Mutating a minibinder against a bacterial ASCH domain-containing protein

The target was an ASCH domain-containing protein from a Gammaproteobacteria bacterium.

Target sequence, possibly one domain of the protein: MNIEKFLQKASEAGVPPMSGGRLVARRLGSTHEMCDLLLGLVISEQKTCTYSLVELLEEEGGLLEPGDRIVFLGADRRPRCVVELDDCEQLAFDEVNERHTAGEGPAAREVRVWRKIHAAYWGKWLKSRGQEFHEQVPVMWQSFRLLYPRPDSPKEA

Starting binder, 92 residues: NDYEEAEELVNRYLSPETRELFQELLEALRSGSKKDLEEALKALREVVEESDENIELFIFVLYLFAQILVSDNREEVIREMVRVLKRFVEEQ

Co-folded model of the target and the binder:
Amino acid sequence: MNIEKFLQKASEAGVPPMSGGRLVARRLGSTHEMCDLLLGLVISEQKTCTYSLVELLEEEGGLLEPGDRIVFLGADRRPRCVVELDDCEQLAFDEVNERHTAGEGPAAREVRVWRKIHAAYWGKWLKSRGQEFHEQVPVMWQSFRLLYPRPDSPKEA
Amino acid sequence: NDYEEAEELVNRYLSPETRELFQELLEALRSGSKKDLEEALKALREVVEESDENIELFIFVLYLFAQILVSDNREEVIREMVRVLKRFVEEQ
Repeated sequence: MNIEKFLQKASEAGVPPMSGGRLVARRLGSTHEMCDLLLGLVISEQKTCTYSLVELLEEEGGLLEPGDRIVFLGADRRPRCVVELDDCEQLAFDEVNERHTAGEGPAAREVRVWRKIHAAYWGKWLKSRGQEFHEQVPVMWQSFRLLYPRPDSPKEA
Repeated sequence: NDYEEAEELVNRYLSPETRELFQELLEALRSGSKKDLEEALKALREVVEESDENIELFIFVLYLFAQILVSDNREEVIREMVRVLKRFVEEQ
């Protein structure tokens, strides 16, 4: 299913149209194998945030803002879910704290573990570009909610 | 079965320290005890935090193992663990 048909199905399932903002399509995670695991966490609502190097976002057309939407692609580059950003914060890598990591899945919710994982991945990416990782590298924390597939309906209160 | 295959890969090809970790993971998967699974997950987090060698393998296995606490999908987890262990061994 291509992105256009996927978004049409999302609309038919009740996802409201955008009232402005950007829609981008991206793979989640740095490797083929991690992509599927991370998507499972997003779709089960166990992962409600993501992080990007600011430099990478600027190369990909600019920073995202609350109200923007991301279509996350599977390892096969087919659309798997749609999220909408609720909050965005640019900060230095060493400023990431438990408020930011609270939205990670159970593997990486602890800041110490989060730091090691992201230093490993971003260090590799920066090195491939002739750069070095440092504790003040600018990152973008992005909090989001799942729009499609539709999350389980909340119980009536 | 996938447990026997994982045990063979672990015992035959992994270094002693990495082997000990994976034996603990497999035992926790077999027992089904939530306490054992959470202890194993804690050990994985510590290994990720302290390691530079094989860090990508440990990160993947950490995320894979943590899924059990969310979805209780142990059969898929052991299958994927066999798959990632085979690739790791082939790349050595």

The target's site comprised a largely hydrophobic helical patch (M34, L37, L38, L41), a loop bearing P106 and A107, and a helical stretch presenting V113, I117 and A120. Acidic E33 and D36 adjoined the first patch, while basic R112, K116 and K124 lay along the second helical stretch.

The binder initially laid helix 4 across this site, with further contacts from helix 3, the loop between them, and helix 5. All structures and outcomes were computed, each effect being judged by a score of the predicted interface without any experiment. Each variant was made from the best design so far, called the parent, and compared with it. All mutations were in the binder.

1. R45Y was paired with E76R. In helix 3, R45 had hydrogen-bonded to the backbone of target P106 and rested on V113, while E76 in helix 5 had no steady contact. Predicted affinity fell, and the parent was kept. Y45 lay against target R112 and V113 and hydrogen-bonded to both, but R76 made no steady contact. Losing the bond to the target loop may have cost more than the new bonds returned.

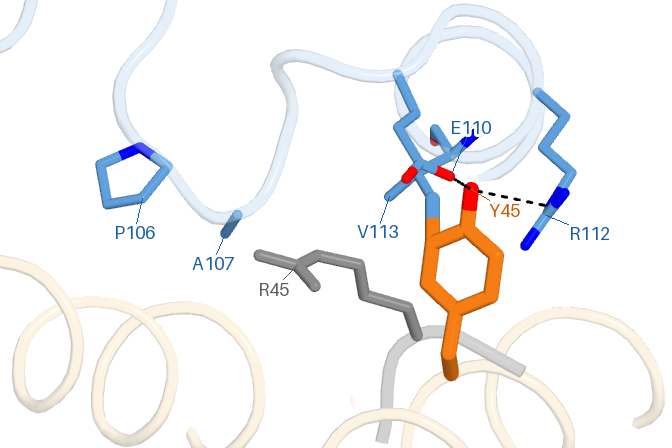
R45Y near target P106, R112 and V113, with the old side chain gray, the new one orange and target residues blue. In every panel, a dashed line is a polar contact in that particular model; some don't hold up in repeat predictions, and the text doesn't count them.

2. L62I and A66V altered two helix 4 residues that had touched target A107, with A66 also meeting P106. The variant was far inferior by the score and could not be placed reliably on the target. Both new side chains branch next to the backbone, which may suit neither a helix nor a close fit against the loop.

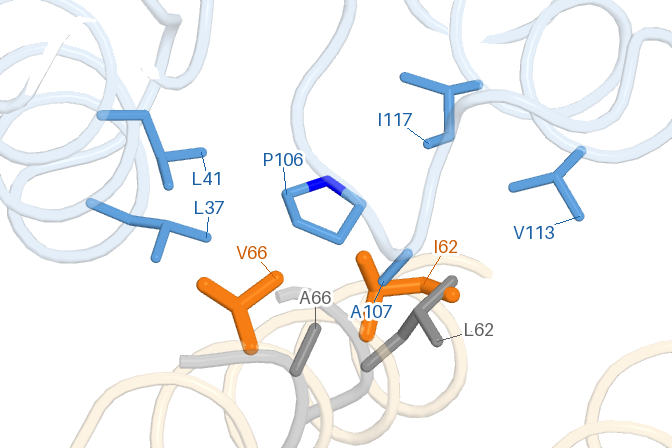
A66V and L62I beside target P106, A107, V113 and I117.

3. I55M, E56D and L62F all lay in helix 4. I55 had rested on target K116 and A120, E56 had formed a salt bridge with K124, and L62 had met A107. Predicted affinity fell sharply. D56 kept the bridge, M55 lost A120, and F62 additionally reached target V113 and I117. Binder Y63 and A66 both lost A107, suggesting that the larger ring disturbed neighboring packing.

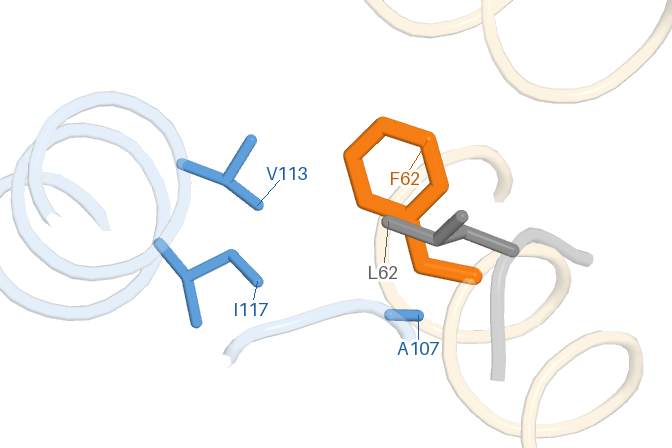
L62F with target A107, V113 and I117.

4. L64G and Q67S shortened two side chains in helix 4. L64 had packed against target L37, which Q67 only grazed. This variant was superior by the score and became the parent. G64 scarcely reached L37, and S67 brushed target L37 and L41. The contacts offered no clear explanation, although less bulk here may have let the helices settle together more comfortably.

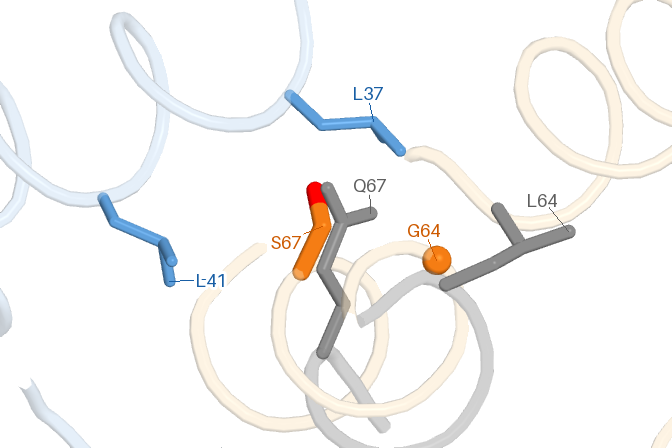
Q67S and L64G opposite target L37 and L41.

5. L41M and E50F in helix 3 accompanied L62Q. Binder L41 had leaned on target P106, E50 had skimmed K116, and L62 had contacted A107. Predicted affinity fell steeply, and no dependable binding arrangement emerged. A polar amide at position 62 may have matched its nonpolar surroundings poorly, though the other mutations could have contributed.

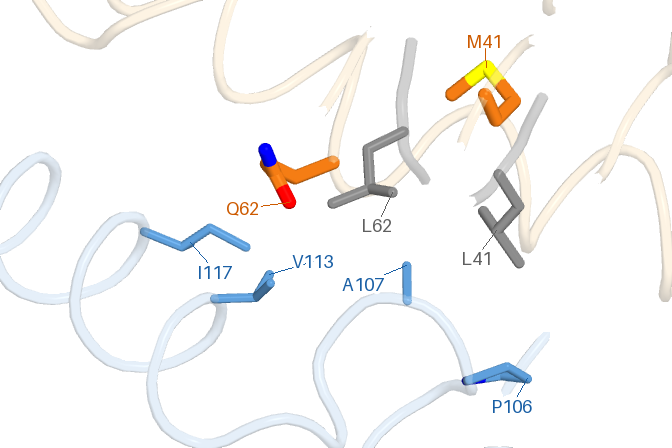
L62Q and L41M near target P106, A107, V113 and I117.

6. E49Q, S51N and L62V came together. E49 in helix 3 had formed a salt bridge with target R112, both it and loop residue S51 had made backbone hydrogen bonds to K116, and L62 had touched A107. By the score the result was far inferior. Its placement was uncertain, but neutralizing E49 would remove a charge pairing, and valine would shorten the reach of position 62.

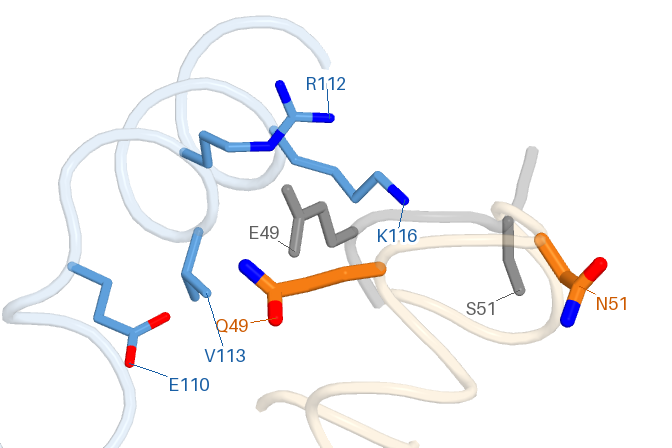
E49Q and S51N near target R112 and K116.

7. L62V was next combined with F65R, also in helix 4. L62 had sat against target A107, whereas F65 had no lasting target contact. A large fall in predicted affinity followed. V62 touched target A107, V113 and I117, and R65 grazed P106. Binder R45 lost its hold on P106 and V113 and approached the like-charged target R112, so rearrangement of helix 3 contacts was a plausible cause.

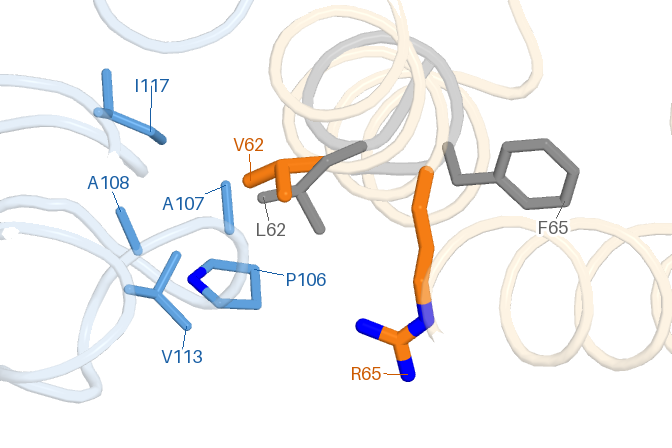
L62V and F65R with target P106, A107, V113 and I117.

8. D2Y, V70I and V77I fell in helices 1, 4 and 5. D2 had no steady contact, V70 had rested on target Q46, and V77 had just reached L37. Predicted affinity was essentially unchanged, and the parent stayed. I70 added a contact with target L41, while Y2 and I77 gained none. This edge of the interface apparently accepted extra bulk without benefiting from it.

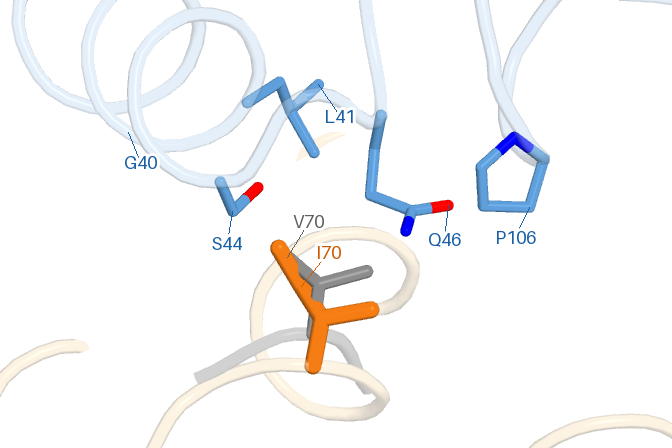
V70I near target L41, S44, Q46 and P106.

9. G64P and S67N were joined by E80N in helix 5. G64 and S67 had lightly touched target L37, S67 also reaching L41, while E80 had sat near acidic E33 and D36. The variant proved inferior by the score. P64 packed against L37, N67 brushed target L41 and P106, and N80 grazed E33, but binder F60 lost E33 and L37. Proline may have distorted helix 4 enough to outweigh any relief of charge repulsion.

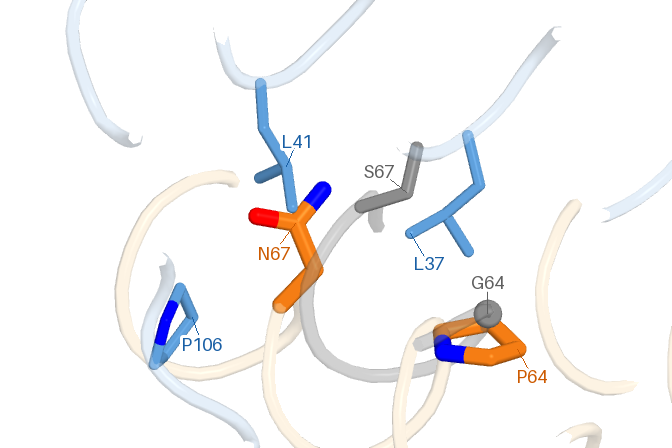
S67N and G64P with target L37, L41 and P106.

10. L62F and Y63E changed adjacent residues. L62 had met target A107, and Y63 had spanned target M34, L37, L38, L41, A107 and I117. Predicted affinity fell greatly, leaving no trustworthy model of the complex. Exchanging a broad aromatic ring for a carboxylate probably sacrificed packing and put a charge against a hydrophobic surface, although L62F may have shared the blame.

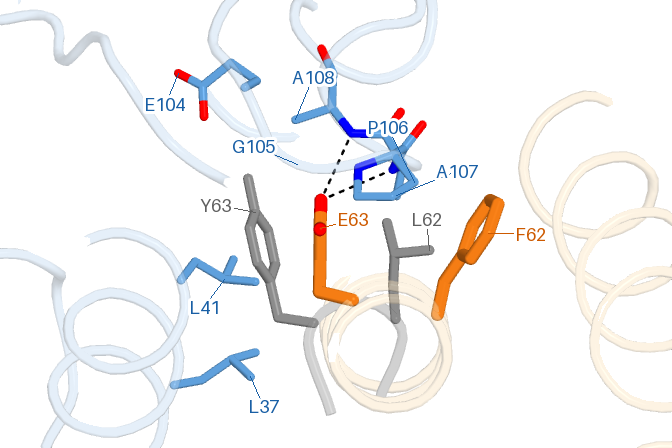
Y63E and L62F near target L37, L41, E104, P106 and A107.

11. E50K, L62R and E80Q each made the binder more positive. E50 had grazed target K116, L62 had touched A107, and E80 had faced E33 and D36. The variant was far inferior by the score. K50 had no steady contact, and Q80 met target L37. R62 formed a salt bridge with target E110 but also lay near R112, and binder R45 lost P106 and V113. Repulsion and displaced contacts may have outweighed the new bridge.

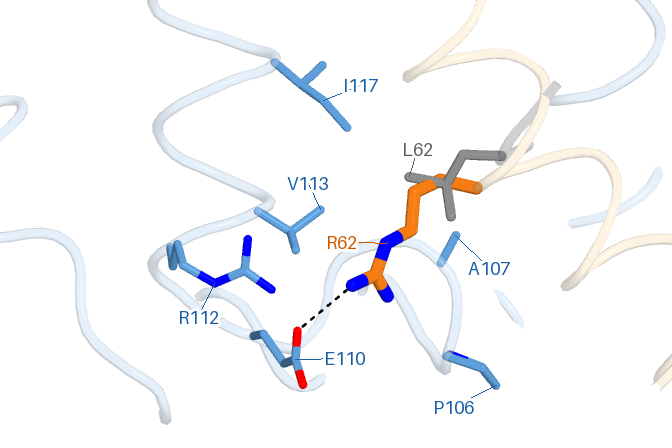
L62R among target A107, E110, R112 and V113.

12. R45N and F60N introduced two asparagines. R45 had engaged target P106 and V113, and F60 in helix 4 had covered E33, M34 and L37. Predicted affinity fell markedly. N45 retained only V113, and N60 only M34. The short polar side chains seemed unable to reach the loop backbone or cover the hydrophobic patch.

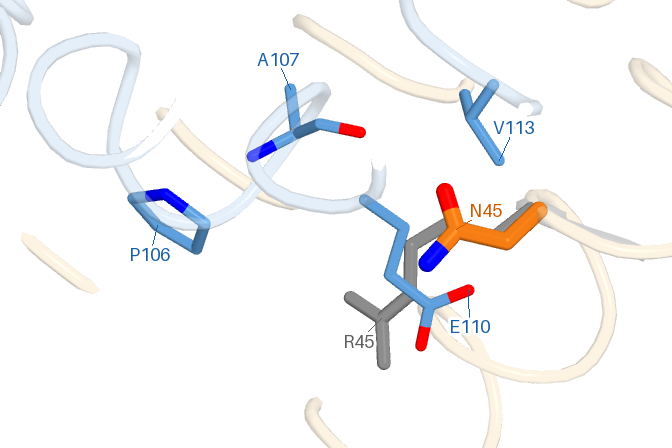
R45N beside target P106, A107, E110 and V113.

13. E49D, S51R and I55A spanned the turn from helix 3 to helix 4. All three original residues had contacted target K116, with E49 also pairing with R112 and I55 touching A120. By the score this variant was greatly inferior, and its position on the target was unresolved. The shorter aspartate and alanine may have lost contacts, while arginine added positive charge beside an already basic surface.

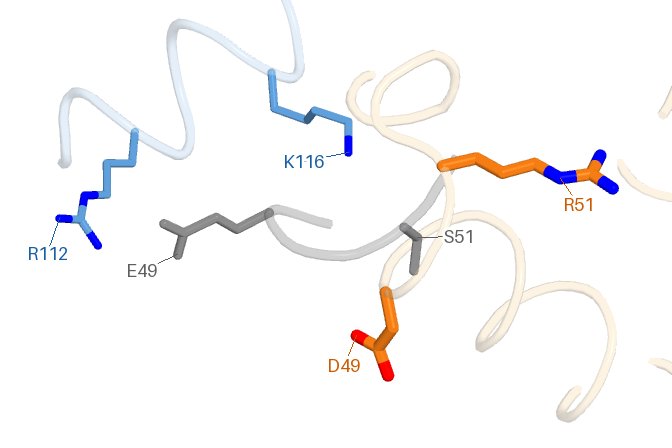
E49D and S51R near target R112 and K116, with the variant laid onto the parent's pose.

14. L14F was combined with R45Y and V70I. Loop residue L14 had no steady target contact, R45 had held target P106 and V113, and V70 had met Q46. Predicted affinity fell a long way, with no reliable pose to explain why. V70I had been tolerated in variant 8, so R45Y or an effect of L14F on the binder's fold seemed the likelier cause.

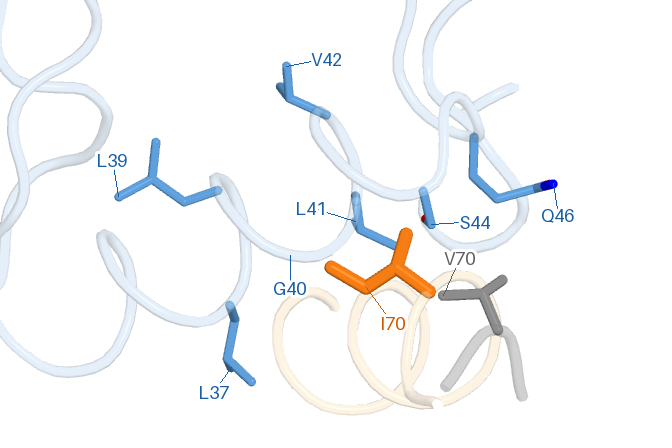
V70I near target L41, S44 and Q46, with the variant laid onto the parent's pose.

15. R45Y was combined with I59T and E80L. R45 had contacted target P106 and V113, I59 in helix 4 had rested on M34 and I117, and E80 had lain near E33 and D36. Predicted affinity rose, and the variant became the parent. Unlike in variant 1, Y45 kept the hydrogen bond to the P106 backbone, while packing against target E110 and V113. T59 retained I117, L80 lay against E33 and L37, and binder E46 gained a salt bridge with target R112. Replacing repulsion with packing at position 80 plausibly helped, but no mutation was tested alone.

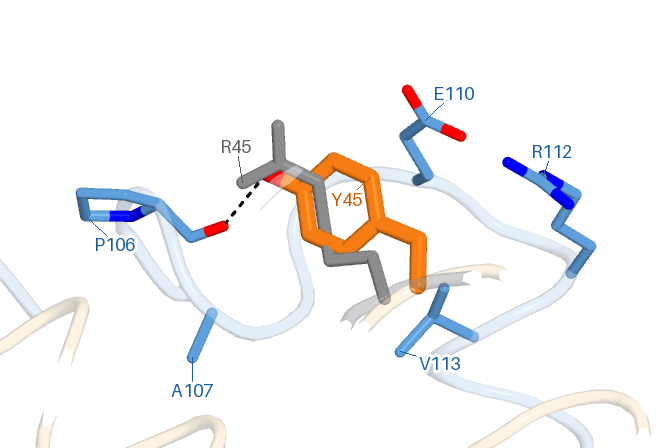
R45Y with target P106, E110, R112 and V113.

The best design was variant 15, which carried R45Y, I59T, L64G, Q67S and E80L. It was far superior to the start by the score, and its interface was predicted with confidence.

Final sequence: NDYEEAEELVNRYLSPETRELFQELLEALRSGSKKDLEEALKALYEVVEESDENIELFTFVLYGFASILVSDNREEVIRLMVRVLKRFVEEQ

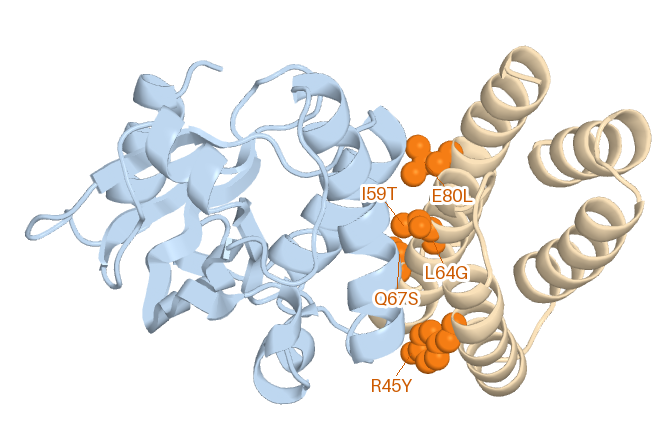
The final complex, with the target pale blue, the binder pale orange and side chains that differ from the start as orange spheres.

The predictions favored a binder with a hydrophobic face on helix 4: aromatic F60 and Y63 over the patch around target M34, and L62 and a small A66 against the P106–A107 loop. Every variant that replaced L62 was far inferior, though each carried other mutations too. Toward the basic side of the target, the favored design paired acidic E46 and E49 with R112 and E56 with K124, while S51 and I55 engaged K116. Position 45 held arginine or tyrosine in each parent, always hydrogen-bonded to the backbone of target P106.

Small residues at binder positions 64 and 67 were favored as a pair, and leucine at 80, beside target E33 and L37, was favored together with Y45 and T59. As far as combined mutations could show, the predictions argued against polar replacements for the two aromatics, proline within helix 4, added positive charge near target R112 and K116, and new contacts gained by dislodging existing ones from the loop.